The target is a DUF7832 domain-containing protein from Streptococcus.

Target sequence: MLQTNKRAAFHLSIFVAWLAKHDFLNPQSDGFNLKGIQKLKNETITGTDYLFKHLDKKLYSTDISDILLPFISDFYEDFMDFYYTVLVDDVARTEFDWKIYHLVEDDIDEMFSQYQTHIRQ

Starting minibinder sequence: SKVMKEFKEKEAKIVKDYFKKVTRVKSEEEFDKVEKKHSKKLDDLKAEALKKSKDPKEKEFITEDVEFLKALFKSFYNLLGLDLDANNNN

In silico complex, binder last:
């Protein structure tokens, strides 16, 4: 039961780590924690640790930088498709793993770069 | 296996359709409809695949995979355009 909830939150955990590493967590949010963000950047905690401790297991649009909001639905649809086709491999995927994060970080960066091109110009 | 290949192909179609629709819902009611519809499709797919499968490990994987995806579908409410409570409850 608790493990199922952590497993289901895996995609959010990856996304939270990405947001933190790229400074897209909103400083005005109650979920913003500078020390926690520094630990994510240093990889001394997991995206799941931050999600559960500082975001109460939920990610709202108000926790995310305004630059992502106009296209967040399109971006996250693409991310979930990528997550499902690349990241979901076996039962062990219920745990956030920095090896998995680094496997896919470049692809997430590319998705965002494409949206920046469409948003600004 | 043939059963597993068919299961994964049908599962992927259900999941991709879910991601497309759920990221565009505008209300909690729309989310509930999308989530329930696709969770039912997963349950029906599971039942079909379990009937065909003869391998206990395969049955376990099918069951666990569907339970995982149903939980994933329910968790989606708290992200993206689903911040509907900010207009009503805060």
């Amino acid at each position: 039961m608790l493990q199922t909830n952590k497993r289901a939150a895996f995609h959010l955990s990856i996304f939270v780590a990405w947001l933190a590493k790229h400074d897209f967590l909103n400083p005005q949010s109650d979920g913003f924690n500078l020390k926690g963000i520094q630990k994510l950047k240093n990889e001394t905690i997991t995206g799941t640790d931050y999600l559960f401790k500082h975001l109460d297991k939920k990610l709202y649009s108000t926790d995310i930088s305004d630059i992502l909001l106009p296209f967040i639905s399109d971006f996250y649809e693409d991310f979930m498709d990528f997550y499902y086709t690349v990241l979901v491999d076996d039962v062990a995927r219920t745990e956030f793993d920095w090896k998995i994060y680094h496997l896919v970080e470049d692809d997430i960066d590319e998705m965002f770069s494409q949206y920046q091109t469409h948003i600004r110009q | 296996s043939k059963v597993m290949k068919e299961f994964k192909e049908k599962e992927a179609k259900i999941v991709k359709d879910y991601f497309k629709k759920v990221t565009r819902v505008k209300s909690e009611e729309e989310f509930d409809k999308v989530e329930k519809k696709h969770s039912k499709k997963l349950d029906d797919l599971k039942a079909e695949a379990l009937k065909k499968s003869k391998d206990p490990k395969e049955k376990e994987f099918i069951t666990e995979d569907v339970e995982f995806l149903k939980a994933l579908f329910k968790s989606f409410y708290n992200l993206l355009g689903l911040d509907l409570d900010a207009n009503n409850n805060n």

Every structure and effect described here comes from computational prediction rather than measurement.

## Round 1: Position 78

Binder Asn78, in helix 3, rests against target Lys58. Would Asn78 to Met be a gain or a loss for predicted binding?

Prediction: A large gain. Met78 lies against target Tyr60, and its flexible, nonpolar side chain probably suits that ring better than an amide would. Binder Tyr77 takes over target Lys58 and binder Ala12 meets target Tyr84, although binder Lys16 loses its salt bridge to target Asp81. This variant becomes the reference, the best design so far, on which further mutations are made.

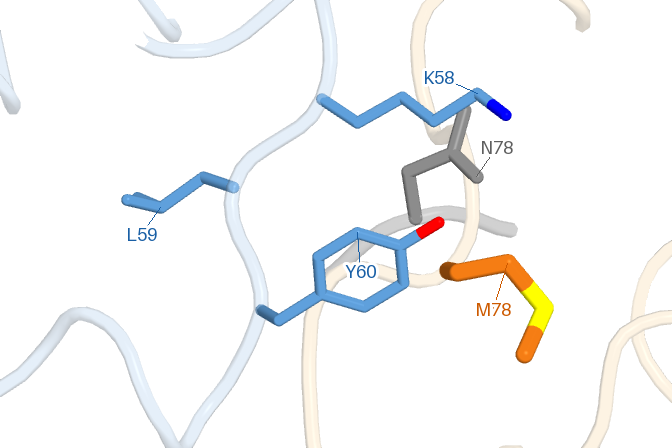
Asn78 to Met near target Lys58 and Tyr60, with the old side chain gray, the new one orange and target residues blue. Dashes in these pictures mark polar contacts in a single prediction; the discussion ignores those that don't recur across predictions.

## Round 2: Positions 68, 81 and 82

In binder helix 3, Phe68 leans on target Arg7, while Gly81 and Leu82 graze target Ser61. What consequence do Phe68 to Trp, Gly81 to Asn and Leu82 to Ser have for modelled binding?

Prediction: Binding becomes much weaker. Trp68 only brushes target Thr4 and Tyr83, and the other two still hardly reach Ser61. The larger ring may fit poorly beside Arg7, though the three effects cannot be separated.

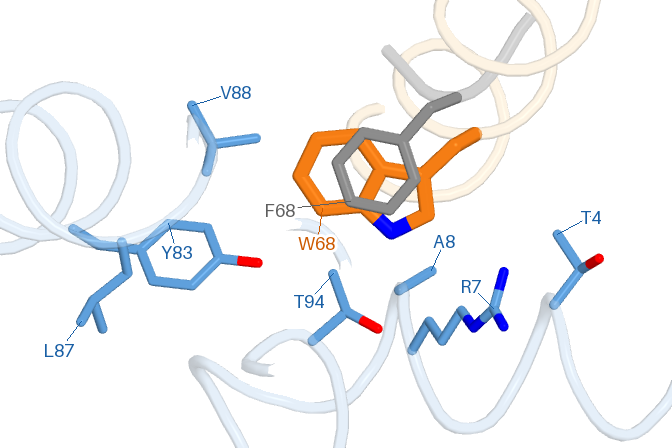
Phe68 to Trp near target Thr4, Arg7 and Tyr83.

## Round 3: Positions 8, 16 and 20

Along binder helix 1, Lys8 has no lasting partner, Lys16 skims target Asp81 and Lys20 touches target Glu77. With Lys8 to Arg, Lys16 to Phe and Lys20 to Tyr, does the binder lose or gain predicted affinity?

Prediction: It gains affinity, and all three mutations enter the reference. In a shifted pose, Arg8 forms a salt bridge with target Asp89, Phe16 covers target Asp81 and Tyr84, and Tyr20 stays against Glu77. Binder Phe68 also reaches target Val88. Broader aromatic packing may help, but no single mutation can claim the credit.

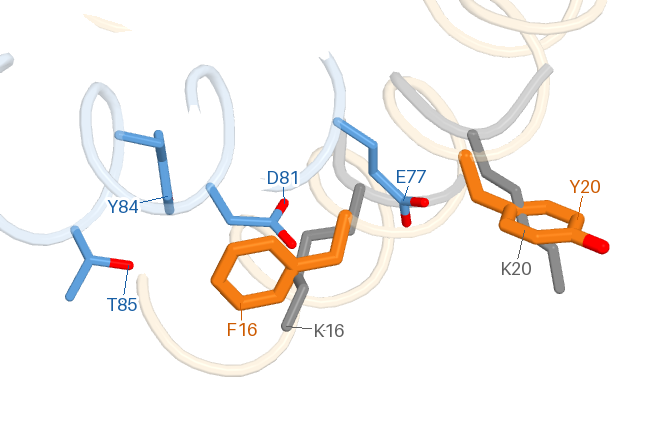
Lys16 to Phe and Lys20 to Tyr near target Glu77, Asp81 and Tyr84.

## Round 4: Positions 19 and 74

Binder Phe19 sits against target Met80 and Tyr84, while binder Lys74 makes no consistent contact. Do Phe19 to Ile and Lys74 to Ser make a weaker or stronger predicted partner?

Prediction: Much weaker, it appears. Ile19 keeps only Met80. The binder moves, and its Glu11 and Thr23 lose hydrogen bonds to target Tyr84 and Ser73, respectively. This wider disturbance of helix 1 may matter more than the missing ring itself.

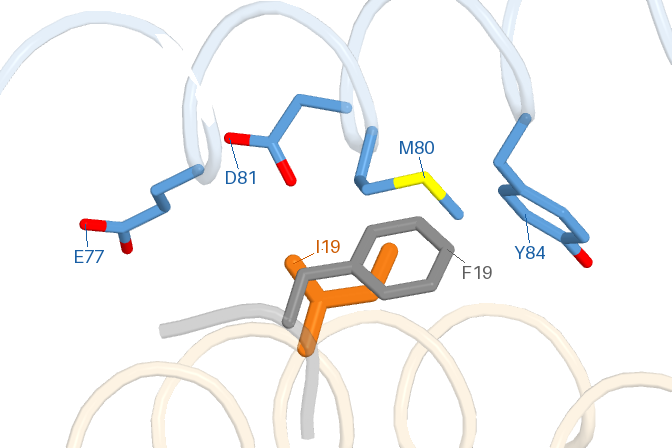
Phe19 to Ile near target Met80 and Tyr84.

## Round 5: Positions 24, 79 and 84

Binder Arg24 forms salt bridges with target Asp74 and Glu77. Binder Leu79 touches target Leu12, Leu59 and Tyr76, and binder Leu84 touches target Ile72 and Ser73. Is the binder expected to bind better with Arg24 to Lys, Leu79 to Ile and Leu84 to Ile?

Prediction: No, worse. Lys24 preserves the salt bridges, but the pose changes. Ile79 moves to the target loop from Leu59 to Ser61, making backbone hydrogen bonds, and Ile84 disengages. Isoleucine branches closer to the backbone, so it may fit the leucine sites poorly.

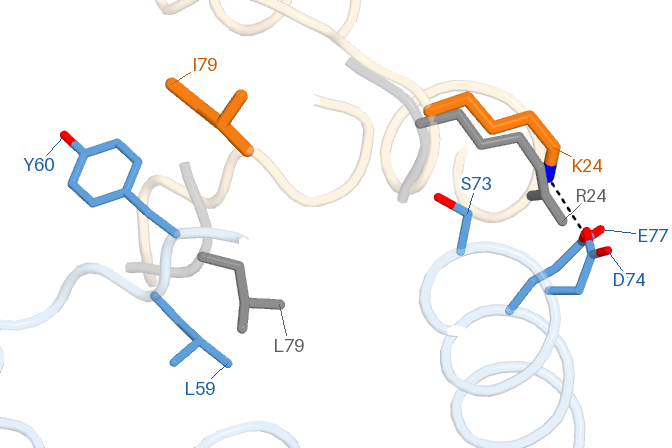
Leu79 to Ile and Arg24 to Lys near target Leu59, Tyr60, Asp74 and Glu77, with the old binder overlaid on the new pose.

## Round 6: Positions 68, 77 and 82

Binder Phe68 contacts target Arg7, Val88 and Arg93, binder Tyr77 hydrogen-bonds to target Lys58, and binder Leu82 rests on target Tyr60 and Ser61. Do Phe68 to Tyr, Tyr77 to Phe and Leu82 to Arg improve predicted binding over the reference?

Prediction: No, binding declines. Tyr68 hydrogen-bonds to target Tyr83 but leaves Arg7. Phe77 still touches Lys58 without bonding to it, and Arg82 finds no stable partner. The new bond apparently cannot repay these losses.

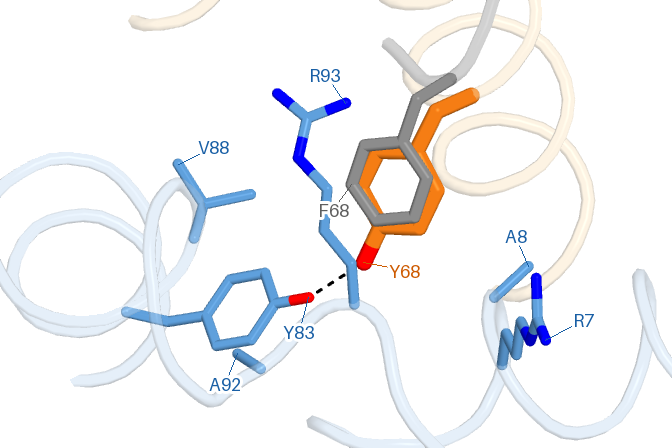
Phe68 to Tyr near target Arg7, Tyr83, Val88 and Arg93.

## Round 7: Positions 81 and 82

Binder Gly81 skims the target loop from Leu59 to Ser61, where binder Leu82 presses on Tyr60 and Ser61. Would Gly81 to Asn with Leu82 to Thr be a gain or a loss for computed binding?

Prediction: A loss. The binder repositions, with Asn81 hydrogen-bonding to target Ser73 and Thr82 scarcely reaching Ser61. Hydrogen bonds to target His11 and Lys58 disappear. A small polar residue at 82 probably cannot replace leucine's packing, though Asn81 may contribute too.

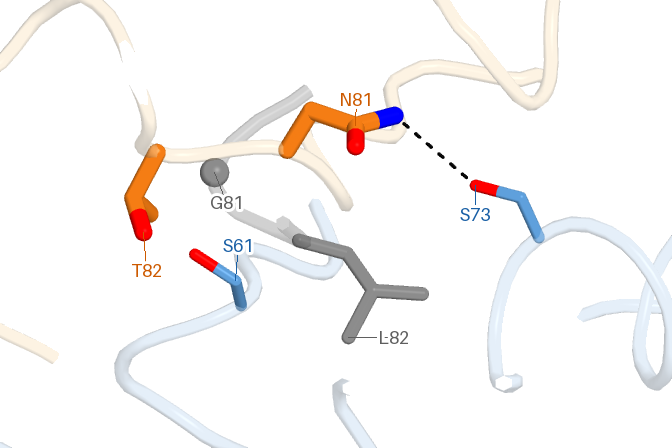
Gly81 to Asn and Leu82 to Thr near target Ser61 and Ser73, with the old binder overlaid on the new pose.

## Round 8: Position 15

Binder Val15, in helix 1, nestles against target Tyr84. What does Val15 to Trp do to predicted binding?

Prediction: Binding becomes much weaker. The binder cannot be placed reliably, so there are no new contacts to interpret. This mutation acts alone, and the likely reason is that tryptophan's bulky rings overfill a space suited to valine.

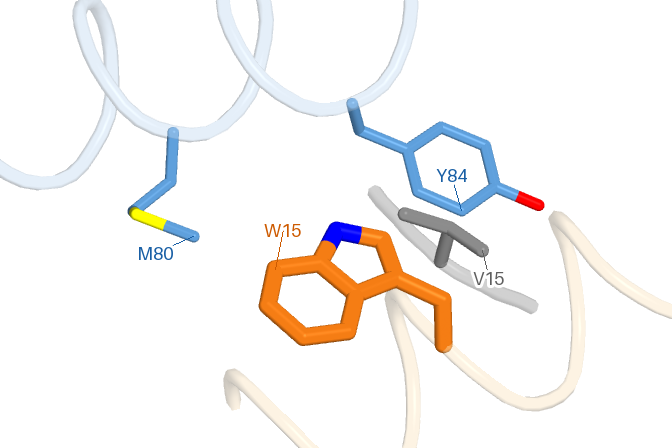
Val15 to Trp near target Met80 and Tyr84.

## Round 9: Positions 65 and 79

Binder Asp65 forms a salt bridge with target Arg93 but lies near the like-charged target Asp89. Binder Leu79 sits among target Leu12, Leu59 and Tyr76. With Asp65 to Ile and Leu79 to His, is modelled affinity lost or gained?

Prediction: Much affinity is lost, and no dependable arrangement emerges. Isoleucine cannot form the salt bridge, and histidine brings polar atoms to a hydrophobic patch; either could be responsible.

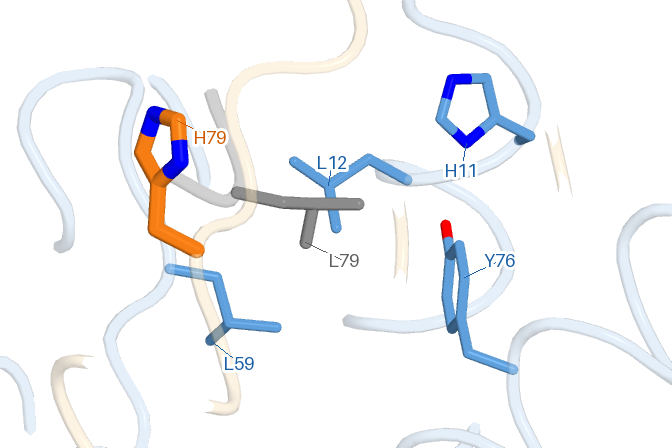
Leu79 to His near target Leu12, Leu59 and Tyr76, with the variant overlaid on the earlier design's pose.

## Round 10: Positions 19, 76 and 84

Binder Phe19 touches target Met80 and Tyr84, binder Phe76 touches target His11, Tyr76 and Met80, and binder Leu84 touches target Ile72 and Ser73. Do Phe19 to Leu, Phe76 to Tyr and Leu84 to Tyr make a weaker or stronger predicted partner?

Prediction: Far weaker, it appears. In an altered pose, binder Leu19 keeps only Met80, binder Tyr76 keeps only His11, and binder Tyr84 makes glancing contacts. A hydroxyl at 76 may be unwelcome in largely nonpolar surroundings, although that change is not isolated.

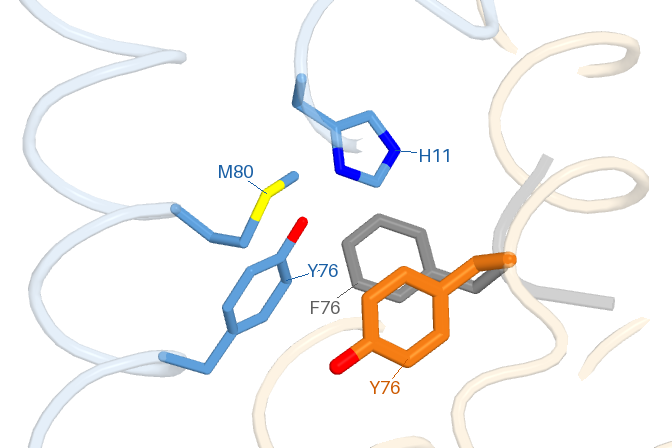
Binder Phe76 to Tyr near target His11, Tyr76 and Met80.

## Round 11: Positions 16, 71 and 86

Binder Phe16 covers target Asp81 and Tyr84, binder Ala71 grazes target Ala8, and binder Ala86 has no regular contact. Is binding expected to be better with Phe16 to Tyr, Ala71 to Asp and Ala86 to Lys?

Prediction: No, far worse. The complex is too uncertain for contacts to explain why. One possibility is that charged Asp71 is costly to shield from water beside Ala8.

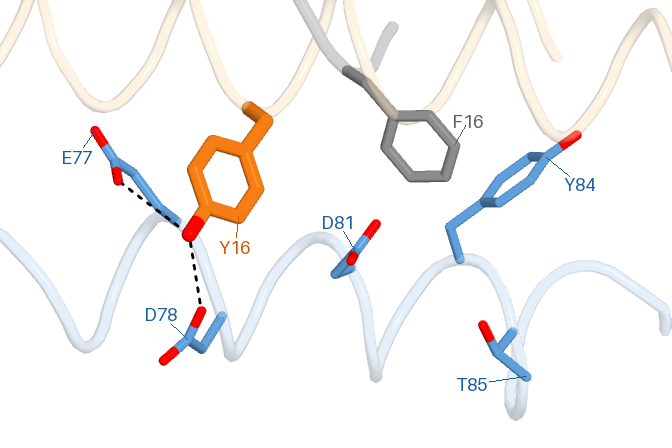
Phe16 to Tyr near target Asp81 and Tyr84.

## Round 12: Positions 68 and 84

Binder Phe68 lies against target Arg7, Val88 and Arg93, and binder Leu84 against target Ile72 and Ser73. Compared with the reference, do Phe68 to Lys and Leu84 to Val improve computed binding?

Prediction: No, binding declines sharply, leaving no trustworthy placement. Lysine would put a positive charge near the target's arginines, making repulsion plausible, and the shorter valine may also give up packing.

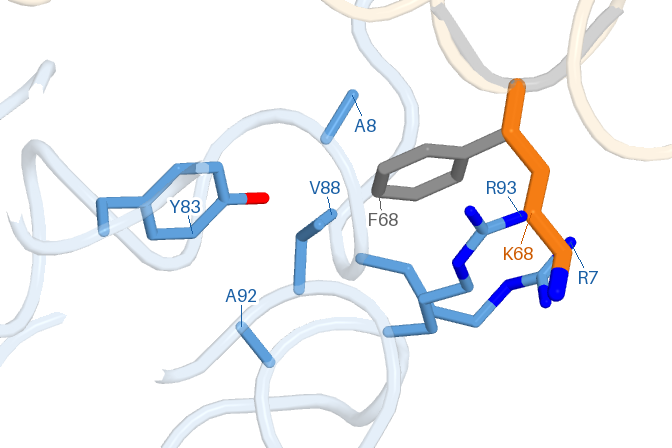
Phe68 to Lys near target Arg7, Val88 and Arg93, with the variant overlaid on the earlier design's pose.

## Round 13: Positions 12 and 76

Binder Ala12 meets target Tyr84, and binder Phe76 spans target His11, Tyr76 and Met80. Would Ala12 to Leu with Phe76 to Leu be a gain or a loss for predicted binding?

Prediction: A large loss. The pose moves, and binder Leu76 no longer reaches His11. Binder Leu12 still touches Tyr84, but binder Phe16 parts from it. Crowding at 12, underfilling at 76 or both could explain this.

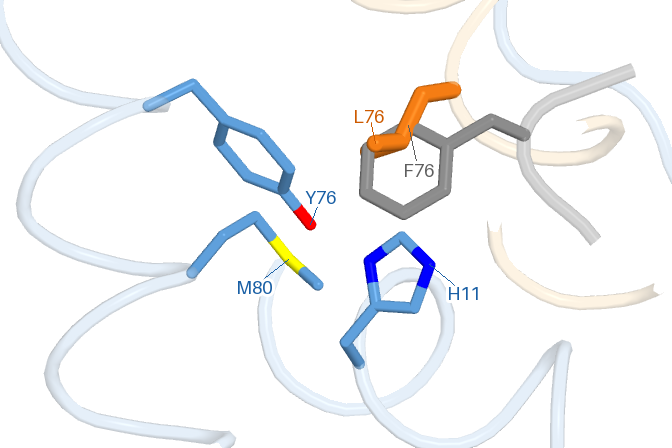
Binder Phe76 to Leu near target His11, Tyr76 and Met80.

## Round 14: Positions 81 and 83

Binder Gly81 lightly touches target Leu59, Tyr60 and Ser61, while binder Asp83 has no settled partner. What consequence do Gly81 to Pro and Asp83 to Leu have for modelled binding?

Prediction: Binding becomes stronger, and both mutations join the reference. Pro81 rests on target Lys58 and Tyr60, and Leu83 brushes target Ser73. Binder Leu82 gains a backbone hydrogen bond with target Leu59, while binder Lys74 and Tyr77 reach target Leu2 and Met1, respectively. Proline's rigidity or the removal of a charge might help this segment settle against the loop.

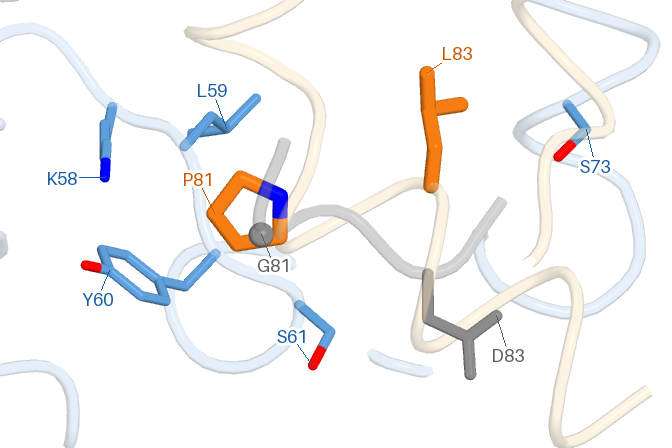
Gly81 to Pro and Asp83 to Leu near target Lys58, Tyr60 and Ser73.

## Round 15: Positions 24 and 82

Binder Arg24 pairs with target Asp74 and Glu77. Binder Leu82 now nests among target Leu59, Tyr60, Ser61, Ile64 and Ile72. With Arg24 to Trp and Leu82 to Glu, does the binder lose or gain predicted affinity?

Prediction: It loses a great deal, and its position becomes uncertain. Both mutations are suspects, since tryptophan cannot form the salt bridges and glutamate puts a charge into a mostly hydrophobic site.

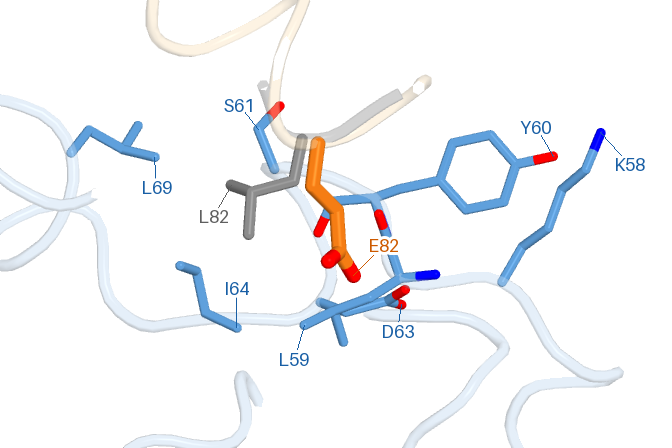
Leu82 to Glu near target Leu59, Tyr60 and Ile64, with the variant overlaid on the earlier design's pose.

## Round 16: Position 81

Binder Pro81 lies on target Lys58 and Tyr60. Does Pro81 to Gly make a weaker or stronger predicted partner?

Prediction: Apparently neither, and the reference keeps proline. Gly81 only grazes Tyr60, and binder Leu82 loses its backbone bond to target Leu59, at little evident cost. Proline therefore seems dispensable, which points to Asp83 to Leu as the likelier source of the gain in round 14.

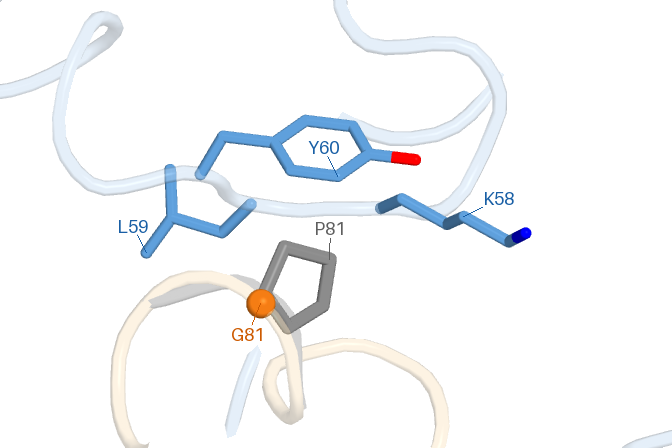
Pro81 to Gly near target Lys58, Leu59 and Tyr60.

## Round 17: Positions 20, 72 and 78

Binder Tyr20 touches target Glu77, and binder Leu72 touches target His11, Met80 and Tyr83. Binder Met78 now reaches target Ala9, Leu12, Leu51 and Lys57. Is the binder expected to bind better with Tyr20 to Ile, Leu72 to Gly and Met78 to Val?

Prediction: No, far worse, with no reliable pose to inspect. Glycine removes a central side chain and may loosen helix 3, while valine probably lacks the reach of methionine. Each mutation's share remains unknown.

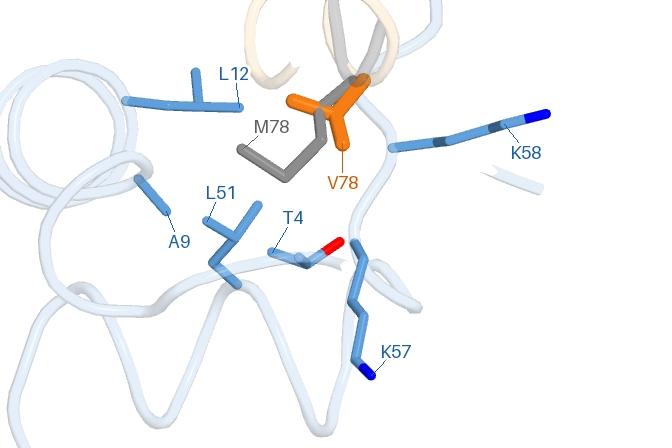
Met78 to Val near target Ala9, Leu12, Leu51 and Lys57, with the variant overlaid on the earlier design's pose.

## Round 18: Positions 19 and 81

Binder Phe19 contacts target Met80 and Tyr84, and binder Pro81 contacts target Lys58 and Tyr60. Do Phe19 to Val and Pro81 to Val improve predicted binding over the reference?

Prediction: No, binding is on a par, and neither mutation is kept. Val19 touches target Glu77 and Met80, while Val81 retains Tyr60. A ring at 19 seems unnecessary here, so the losses in rounds 4 and 10 may reflect the accompanying mutations or the earlier reference.

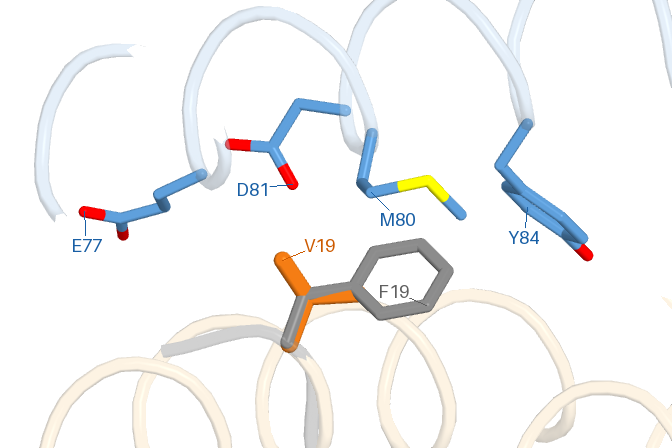
Phe19 to Val near target Glu77, Met80 and Tyr84.

## Round 19: Positions 20 and 77

Binder Tyr20 leans on target Glu77, and binder Tyr77 on target Met1 and Lys58. Would Tyr20 to Lys with Tyr77 to Asp be a gain or a loss for computed binding?

Prediction: Neither one, so the reference stands. Lys20 still lies along Glu77, while Asp77 makes a salt bridge and a backbone hydrogen bond with Lys58. Charge pairing plausibly compensates for the lost aromatic packing.

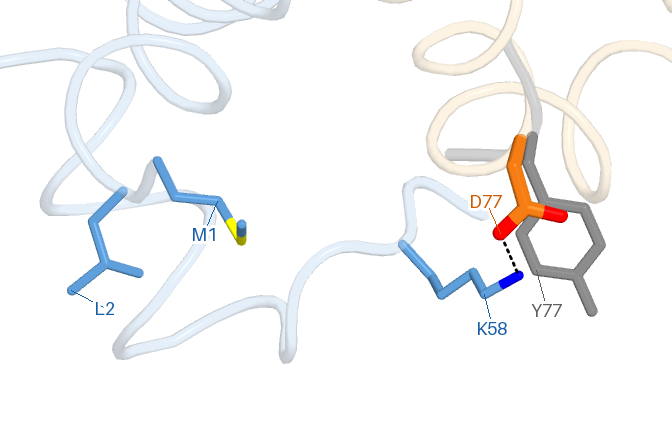
Tyr77 to Asp near target Met1, Leu2 and Lys58.

## What the predictions favor

The best design comes from round 14. It carries Lys8 to Arg, Lys16 to Phe, Lys20 to Tyr, Asn78 to Met, Gly81 to Pro and Asp83 to Leu. Its interface is confidently modelled, and its predicted binding is far better than that of the start.

Final sequence: SKVMKEFREKEAKIVFDYFYKVTRVKSEEEFDKVEKKHSKKLDDLKAEALKKSKDPKEKEFITEDVEFLKALFKSFYMLLPLLLDANNNN

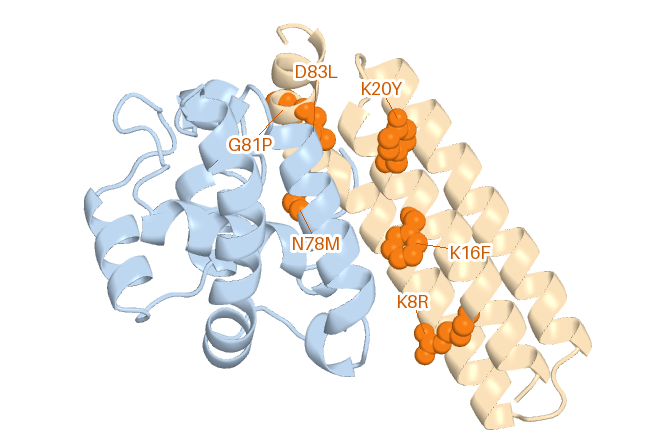
The whole final complex, with the target pale blue, the binder pale orange and side chains that differ from the start as orange spheres.

The predictions favor a hydrophobic face on binder helix 3. The clearest evidence is for a long, nonpolar methionine at 78, which ends up beside target Leu12 and Leu51. Combined mutations also support binder Phe68 against target Arg7, Val88 and Arg93, binder Leu72 and Phe76 against target His11 and Met80, and binder Leu79 and Leu82 around target Leu59. Leucine appears preferable to aspartate at binder position 83.

On helix 1, the favored design surrounds target Tyr84 with compact Ala12 and Val15 and aromatic Phe16, and keeps a positive charge at 24 facing target Asp74 and Glu77. Binder positions 19, 20, 77 and 81 accept some alternatives in this design.

The predictions argue most directly against tryptophan's bulk at binder position 15. With less certainty, they also argue against polar or charged replacements at 68, 76, 79 and 82, and against shorter side chains at 72, 76 and 78.